# Reading an antibody interface on a Lactobacillus PTS EIIA domain

The starting design is an antibody Fv set against the helices and acidic C-terminal tail of its target, a PTS EIIA type-4 domain-containing protein from Lactobacillus.

Target sequence: MSQFIIATHSYLADGYKNSINFFNSTITNVHFINAYVDEQKNFAEELKSLLDKFKSEQVIILTDMPGGSVNKEALNLIKDYDCKVVSGINLSLVLELVMNTDNKISDETIKTAVDQARNQIVFINDLLKGDDLDD

Starting design: VH: EVQLVESGGGLVQPGGSLRLSCAASGFPIYAYYIHWVRQSPGKGLEWVARIRIIEGTIRYADSVKGRFTISADTSKNTAYLQMNSLRAEDTAIYYCSRGSFLLIFYLVYWGQGTLVTVSS VL: DIQMTQSPILLSASVGDRVTITCRASQDVYDLLAWYQQRTNGSPRLLIYSANRLQSGVPSRFSGSRSGTDFTLTISSLQPEDEADYYCQQVFSLPWTFGAGTKVEIK

Nothing here is measured in a lab: every structure and every outcome is computed. Numbering runs sequentially along each chain, and binder residues are marked VH or VL.

CDR-H3 sits in the middle of the site. VH Phe101 rests against target Phe23, Leu95 and Met99, while VH Leu102 lies among target Ser92, Leu93, Glu96, Ala113, Gln116 and Ala117. Their backbones hydrogen-bond to the target, the first to Ser92 and Glu96 and the second to Gln120. VH Ile54 covers target Phe22 and Phe23, and VH Tyr33 and Arg50 engage target Asp134. VL lines the target from Asp115 to Asp131.

Each design is compared with its parent, the best design so far.

## The VL rim and the VH loops

In the presence of VL p.Tyr49Pro, predicted binding appears unaffected. The framework tyrosine lies against target Gln116 and hydrogen-bonds to it, whereas proline only grazes it. VL Gln55 picks up a hydrogen bond to the same glutamine, which may compensate. The parent stays.

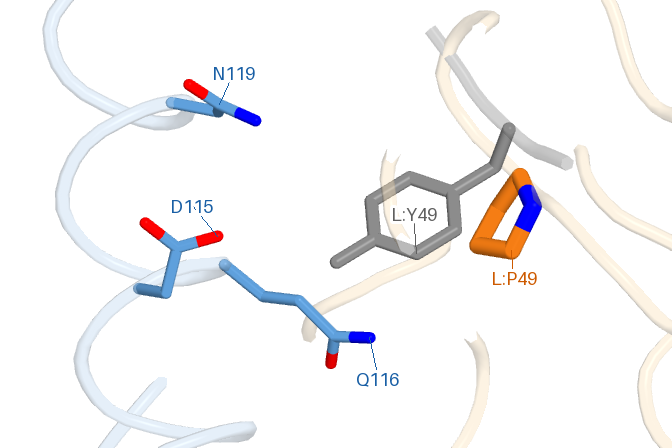
VL p.Tyr49Pro near target Asp115, Gln116 and Asn119, with the old side chain gray, the new one orange and target residues blue. Each close-up shows one of several predicted models, with close polar atoms joined by dashes; the discussion ignores those that don't recur across predictions.

Where VH p.Ile54Met/p.Leu102Ala and VL p.Tyr30Arg are made, predicted affinity falls sharply. The complex cannot be modelled reliably, so only the old contacts guide us. Alanine would leave much of the VH Leu102 pocket empty, a plausible cost. However, the cover over target Phe22 and Phe23 also changes, as does the tyrosine against target Asp126 and Leu127, so the cause remains open. None of the changes is kept.

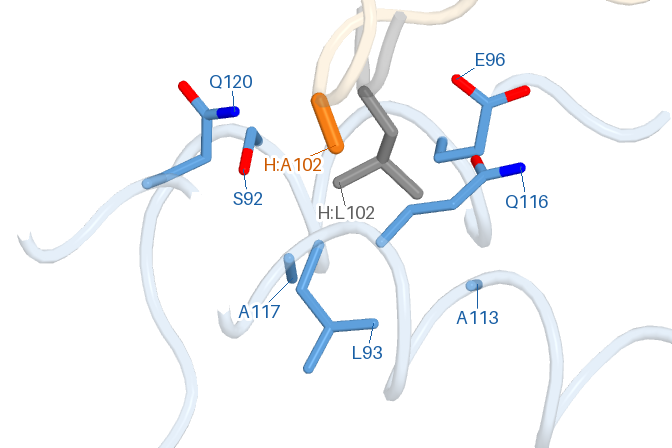
VH p.Leu102Ala among target Ser92, Leu93, Glu96, Ala113, Gln116, Ala117 and Gln120.

The complex bearing VH p.Phe105Leu and VL p.Asp31Asn/p.Arg53Tyr is predicted to be about as tight as the parent's. VL Tyr53 keeps arginine's hydrogen bond to target Asn119 but gives up the salt bridge to target Asp115. VH Leu105 loses most of phenylalanine's contact with target Leu133 and Asp134, and VL position 31 has no lasting partner either way. New contacts from VL Tyr30 to target Leu128 may offset the losses, and VL Gln55 replaces VL Tyr49 in bonding to target Gln116. The parent is retained.

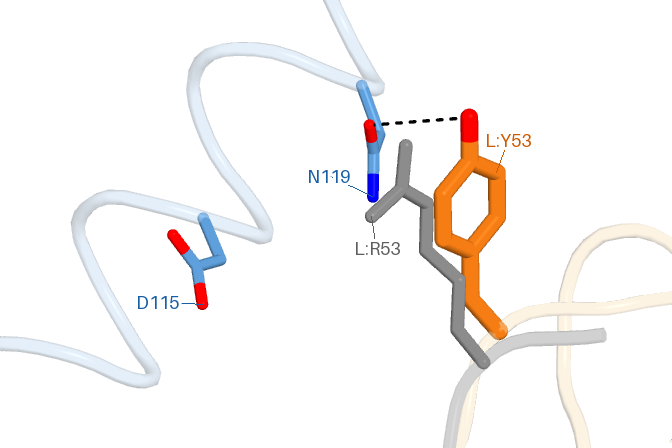
VL p.Arg53Tyr beside target Asp115 and Asn119.

The variant with VH p.Tyr33Arg/p.Arg50Glu and VL p.Tyr49Asp loses predicted affinity. No trustworthy binding mode emerges. In the parent, VH Tyr33 hydrogen-bonds to target Asp134 and VH Arg50 forms a salt bridge with it. Glutamate there would face a like charge, and VL Asp49 would trade the ring against target Gln116 for an acid near target Asp115. Repulsion is a reasonable guess, though untested separately, and the changes are dropped.

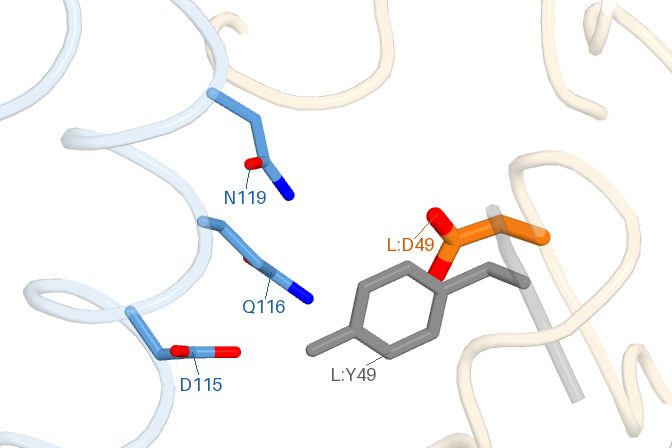
VL p.Tyr49Asp near target Asp115, Gln116 and Asn119.

## CDR-L1 and the VH loops across the site

The predicted outcome for VL p.Tyr30Lys/p.Leu32Tyr is a gain over the parent. VL Tyr30 lies against target Asp126 and Leu127 and hydrogen-bonds to the Asp126 backbone; lysine only brushes them. Meanwhile VL position 32 goes from a leucine grazing target Leu133 to a tyrosine resting on target Leu127. In effect, the ring serving Leu127 moves along the loop, and lysine may suit the acidic surroundings. VL Arg53 loses its bond to target Asn119. Neither change can be credited alone, and both enter the new parent.

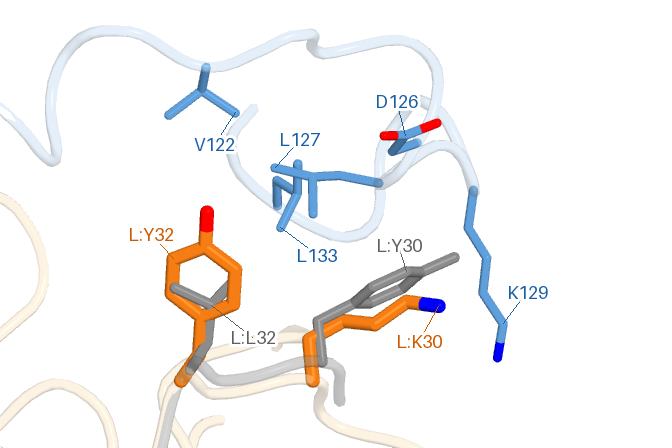
VL p.Tyr30Lys/p.Leu32Tyr near target Asp126, Leu127 and Leu133.

With VH p.Arg59Lys, modelled binding appears unchanged. Neither side chain holds a persistent target contact here, and the positive charge is conserved, so the target probably has little to distinguish. Arginine stays.

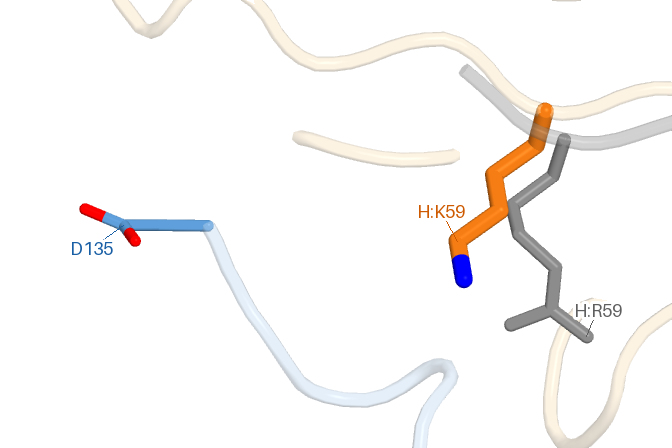
VH p.Arg59Lys with target Asp135.

Where VH p.Phe101Leu/p.Phe105Ile and VL p.Lys30Gln are made, computed affinity drops steeply. The binder has no dependable placement. In this parent, VH Phe105 and VL Lys30 touch the target only lightly, while VH Phe101 is seated against target Phe23, Ser92, Leu95 and Met99. Losing that broad ring is the leading suspect, although leucine is never tried alone. The parent stands.

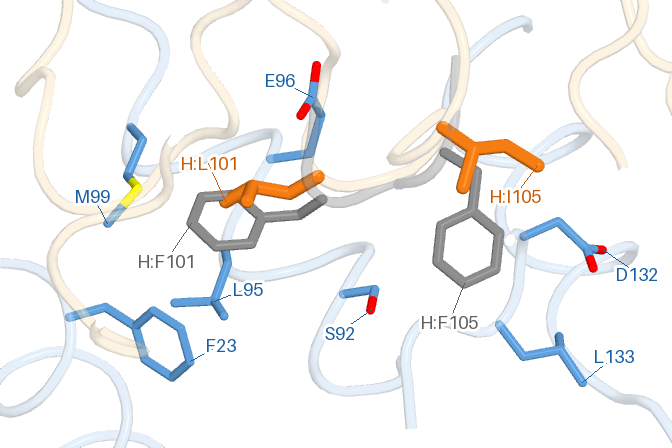
VH p.Phe101Leu/p.Phe105Ile with target Phe23, Ser92, Leu95, Met99 and Leu133.

## CDR-H1, CDR-L3 and CDR-H3

The complex bearing VH p.Tyr30Arg is predicted to be tighter than the parent's. Tyrosine merely skims target Phe22, whereas arginine hydrogen-bonds to its backbone, and VH Pro28 settles against target Asn24. Carbonyls near the end of a helix often lack partners, and a long, flexible donor is well suited to reach them. That chemistry plausibly explains this single change, which is carried forward.

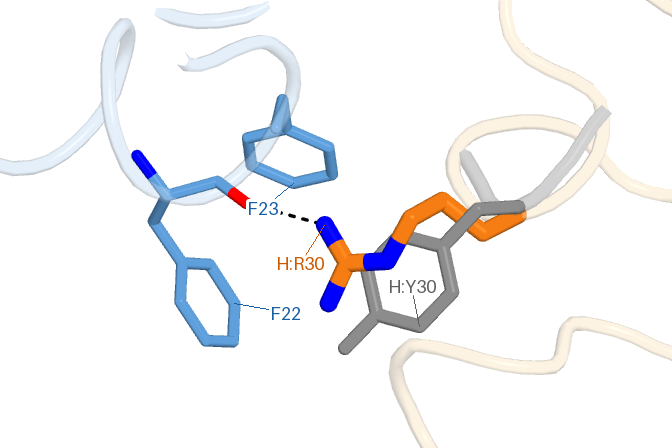
VH p.Tyr30Arg beside target Phe22 and Phe23.

The VL p.Phe92Tyr variant keeps its predicted affinity. Phenylalanine here rests on target Leu127 and Leu128, while tyrosine makes glancing contacts with target Leu127, Lys129, Gly130 and Asp132. The added hydroxyl finds no hydrogen bond, yet the looser packing has no evident cost, suggesting a forgiving edge. Phenylalanine stays.

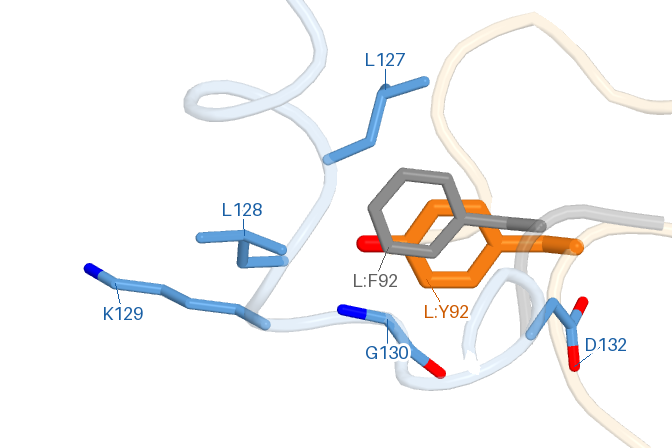
VL p.Phe92Tyr with target Leu127, Leu128, Lys129, Gly130 and Asp132.

For VH p.Phe101Pro/p.Leu103Gly with VL p.Arg53Tyr, the predicted outcome is a loss. VH Pro101 still meets target Leu95 and Glu96, but no longer Phe23 or Met99, and the backbone hydrogen bonds at this position vanish. Proline has no amide hydrogen to donate. VH Gly103 gives up target Gln116, and VL Tyr53 leaves target Asp115 and Asn119 for Arg118.

The whole binder shifts, bringing VH Glu1 and Gly26 to target Asp102 and Thr101 while VH Leu102 loses target Ser92 and Leu93. Since VL Tyr53 is tolerated in an earlier combination, the CDR-H3 changes seem the likelier cause. The parent is unchanged.

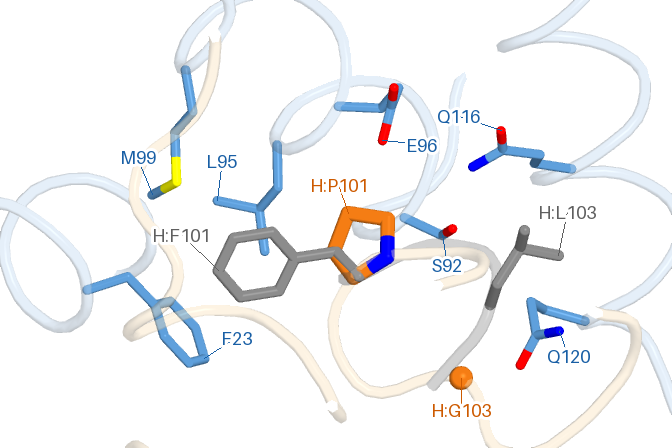
VH p.Phe101Pro/p.Leu103Gly with target Phe23, Leu95, Glu96, Met99, Gln116 and Gln120.

In the presence of VH p.Pro28Leu and VL p.Ser93Met, predicted binding holds level. Leucine meets target Asn24 as proline does, and methionine brushes target Lys129 and Asp132 where serine has no regular partner. Nearby, VL Lys30 gains target Leu127, while VH Ala31 loses target Phe23 and VL Phe92 loses target Leu128. Extra hydrophobic bulk seems to offer little at these polar margins, and neither change is adopted.

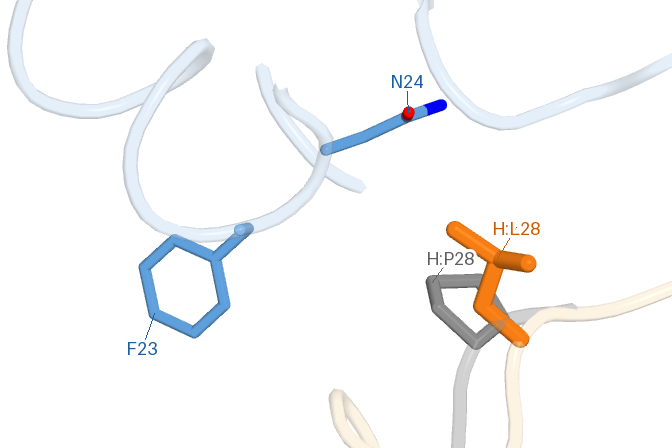
VH p.Pro28Leu near target Phe23 and Asn24.

Where VH p.Leu102Val is made, predicted affinity is preserved. The shorter valine no longer reaches target Leu93 or Ala113, but keeps Ser92, Glu96, Gln116, Ala117 and the backbone bond to Gln120. New contacts elsewhere, including a salt bridge from VH Arg50 to target Asp134, may help. The pocket apparently need not be filled completely. Leucine remains in the parent.

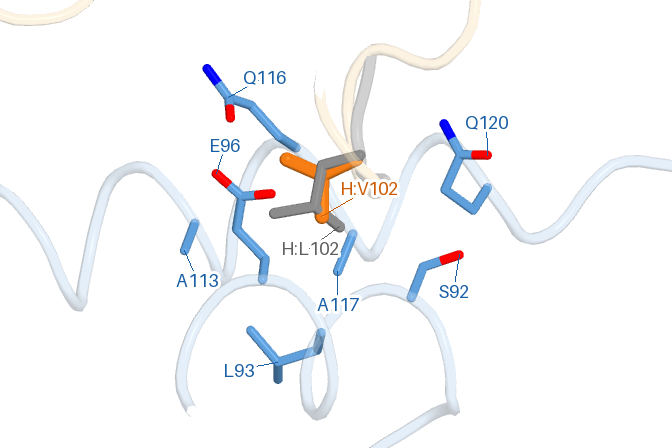
VH p.Leu102Val among target Ser92, Leu93, Glu96, Ala113, Gln116, Ala117 and Gln120.

## CDR-H2 and the CDR3 loops

The complex bearing VH p.Ile54Val/p.Thr57Asn/p.Ser100Thr is predicted to be tighter than the parent's. Valine preserves isoleucine's contact with target Phe22 and Phe23. Asparagine just reaches target Asp135, where threonine has no consistent contact. VH Thr100 fits against target Glu96, which serine only grazes, so its added methyl may improve the fit. VL Lys30 also gains target Leu127 as VL Phe92 loses target Leu128. The contributions cannot be separated, and all three changes pass into the new parent.

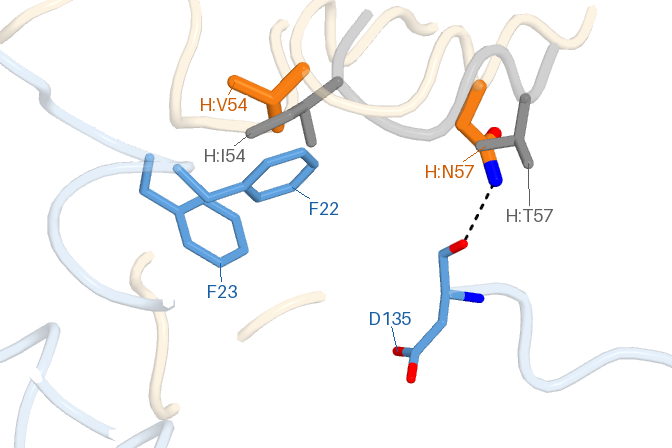
VH p.Ile54Val/p.Thr57Asn with target Phe22, Phe23 and Asp135.

The VL p.Leu94Lys variant retains the parent's computed affinity. Like leucine, lysine only skims target Asp132. VH Arg50 and Arg59 form salt bridges with target Asp135, but without a net benefit, perhaps because exposed ion pairs on a mobile tail are worth little. The change is not kept.

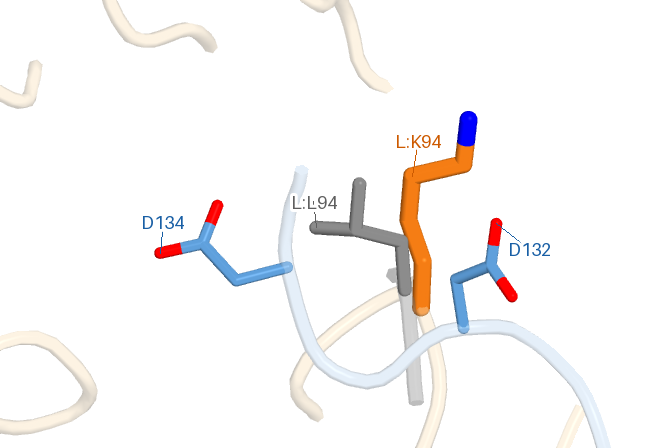
VL p.Leu94Lys near target Asp132 and Asp134.

Against the parent, the predicted outcome for VH p.Ile53Pro is a wash. Neither residue engages the target consistently. VH Arg30 loses a hydrogen bond to the backbone of target Phe23, which the interface appears to tolerate. Isoleucine stays.

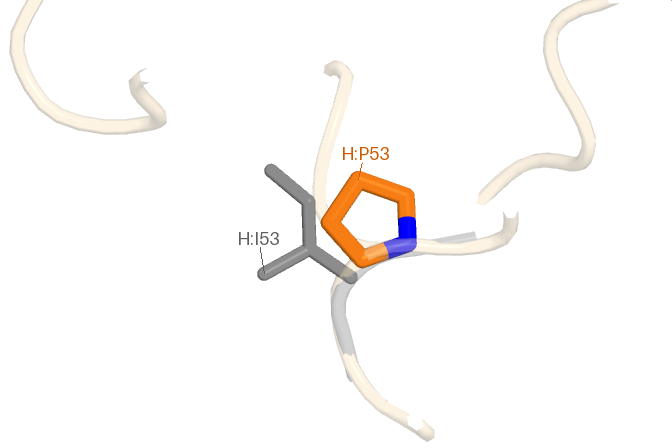
VH p.Ile53Pro, with no target residue close enough to be drawn.

In the presence of VH p.Thr100His/p.Leu102Met, predicted binding appears greatly diminished. No reliable complex is obtained. Histidine could crowd target Glu96, where threonine fits, and the longer, unbranched methionine may sit poorly in a pocket that accepts leucine or valine. Either or both could be responsible, and both are discarded.

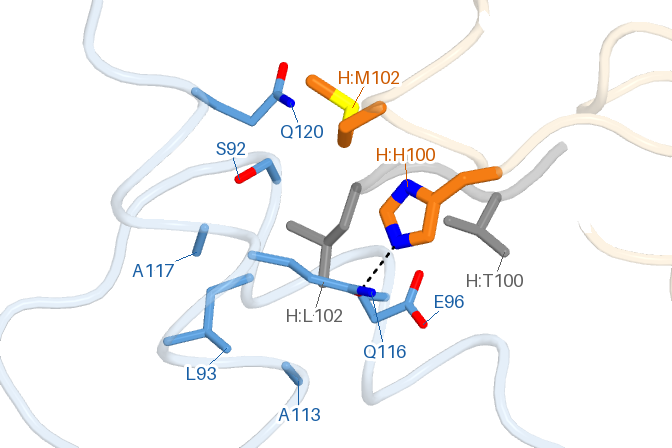
VH p.Thr100His/p.Leu102Met with target Ser92, Leu93, Glu96, Gln116 and Gln120.

Where VH p.Arg52Pro/p.Phe101Gln is made, predicted affinity falls a long way. VH Gln101 makes backbone hydrogen bonds to target Ser92 and Glu96 and still meets Leu95 and Glu96, but loses Phe23 and Met99. VH Ala31 and Tyr32 now touch that methionine, and VH Arg30 loses its bond to target Phe23. VH Pro52 forfeits arginine's faint contacts with target Phe23 and Asp135 and could distort CDR-H2. Still, the result suggests that backbone bonds cannot replace the aromatic ring. The parent stands.

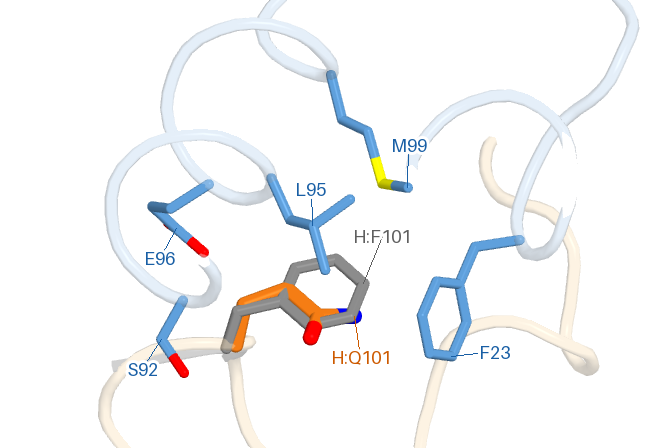
VH p.Phe101Gln with target Phe23, Ser92, Leu95, Glu96 and Met99.

## The interface as a whole

The best design carries VH p.Tyr30Arg/p.Ile54Val/p.Thr57Asn/p.Ser100Thr and VL p.Tyr30Lys/p.Leu32Tyr. It is predicted to bind far better than the starting design, and its interface is modelled with confidence.

Final design: VH: EVQLVESGGGLVQPGGSLRLSCAASGFPIRAYYIHWVRQSPGKGLEWVARIRIVEGNIRYADSVKGRFTISADTSKNTAYLQMNSLRAEDTAIYYCSRGTFLLIFYLVYWGQGTLVTVSS VL: DIQMTQSPILLSASVGDRVTITCRASQDVKDYLAWYQQRTNGSPRLLIYSANRLQSGVPSRFSGSRSGTDFTLTISSLQPEDEADYYCQQVFSLPWTFGAGTKVEIK

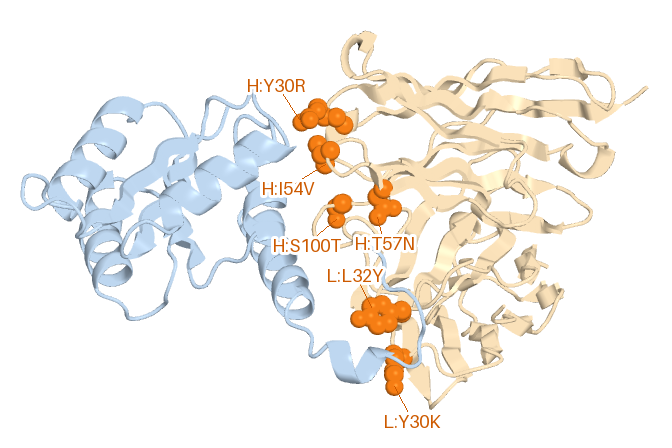
The final complex, with the target pale blue, the binder pale orange and side chains that differ from the start as orange spheres.

The predictions favor a hydrophobic CDR-H3 center with its backbone hydrogen bonds intact: phenylalanine at VH 101 against target Phe23, Leu95 and Met99, and leucine or valine at VH 102 beside target Ala117. Around it, they favor arginine at VH 30 to bond with the backbone of target Phe22 and Phe23. As groups, they also favor VH Val54 over those rings with Asn57 and a compact Thr100, and VL Lys30 with Tyr32 against target Leu127.

The rim is more permissive, including VL 49, 53 and 92 to 94, and extra salt bridges to the tail bring no predicted gain. The changes to avoid, each seen only in combination, are removing the VH Phe101 ring, putting alanine or methionine at VH 102, enlarging VH 100 to histidine, and placing acids opposite target Asp115 and Asp134.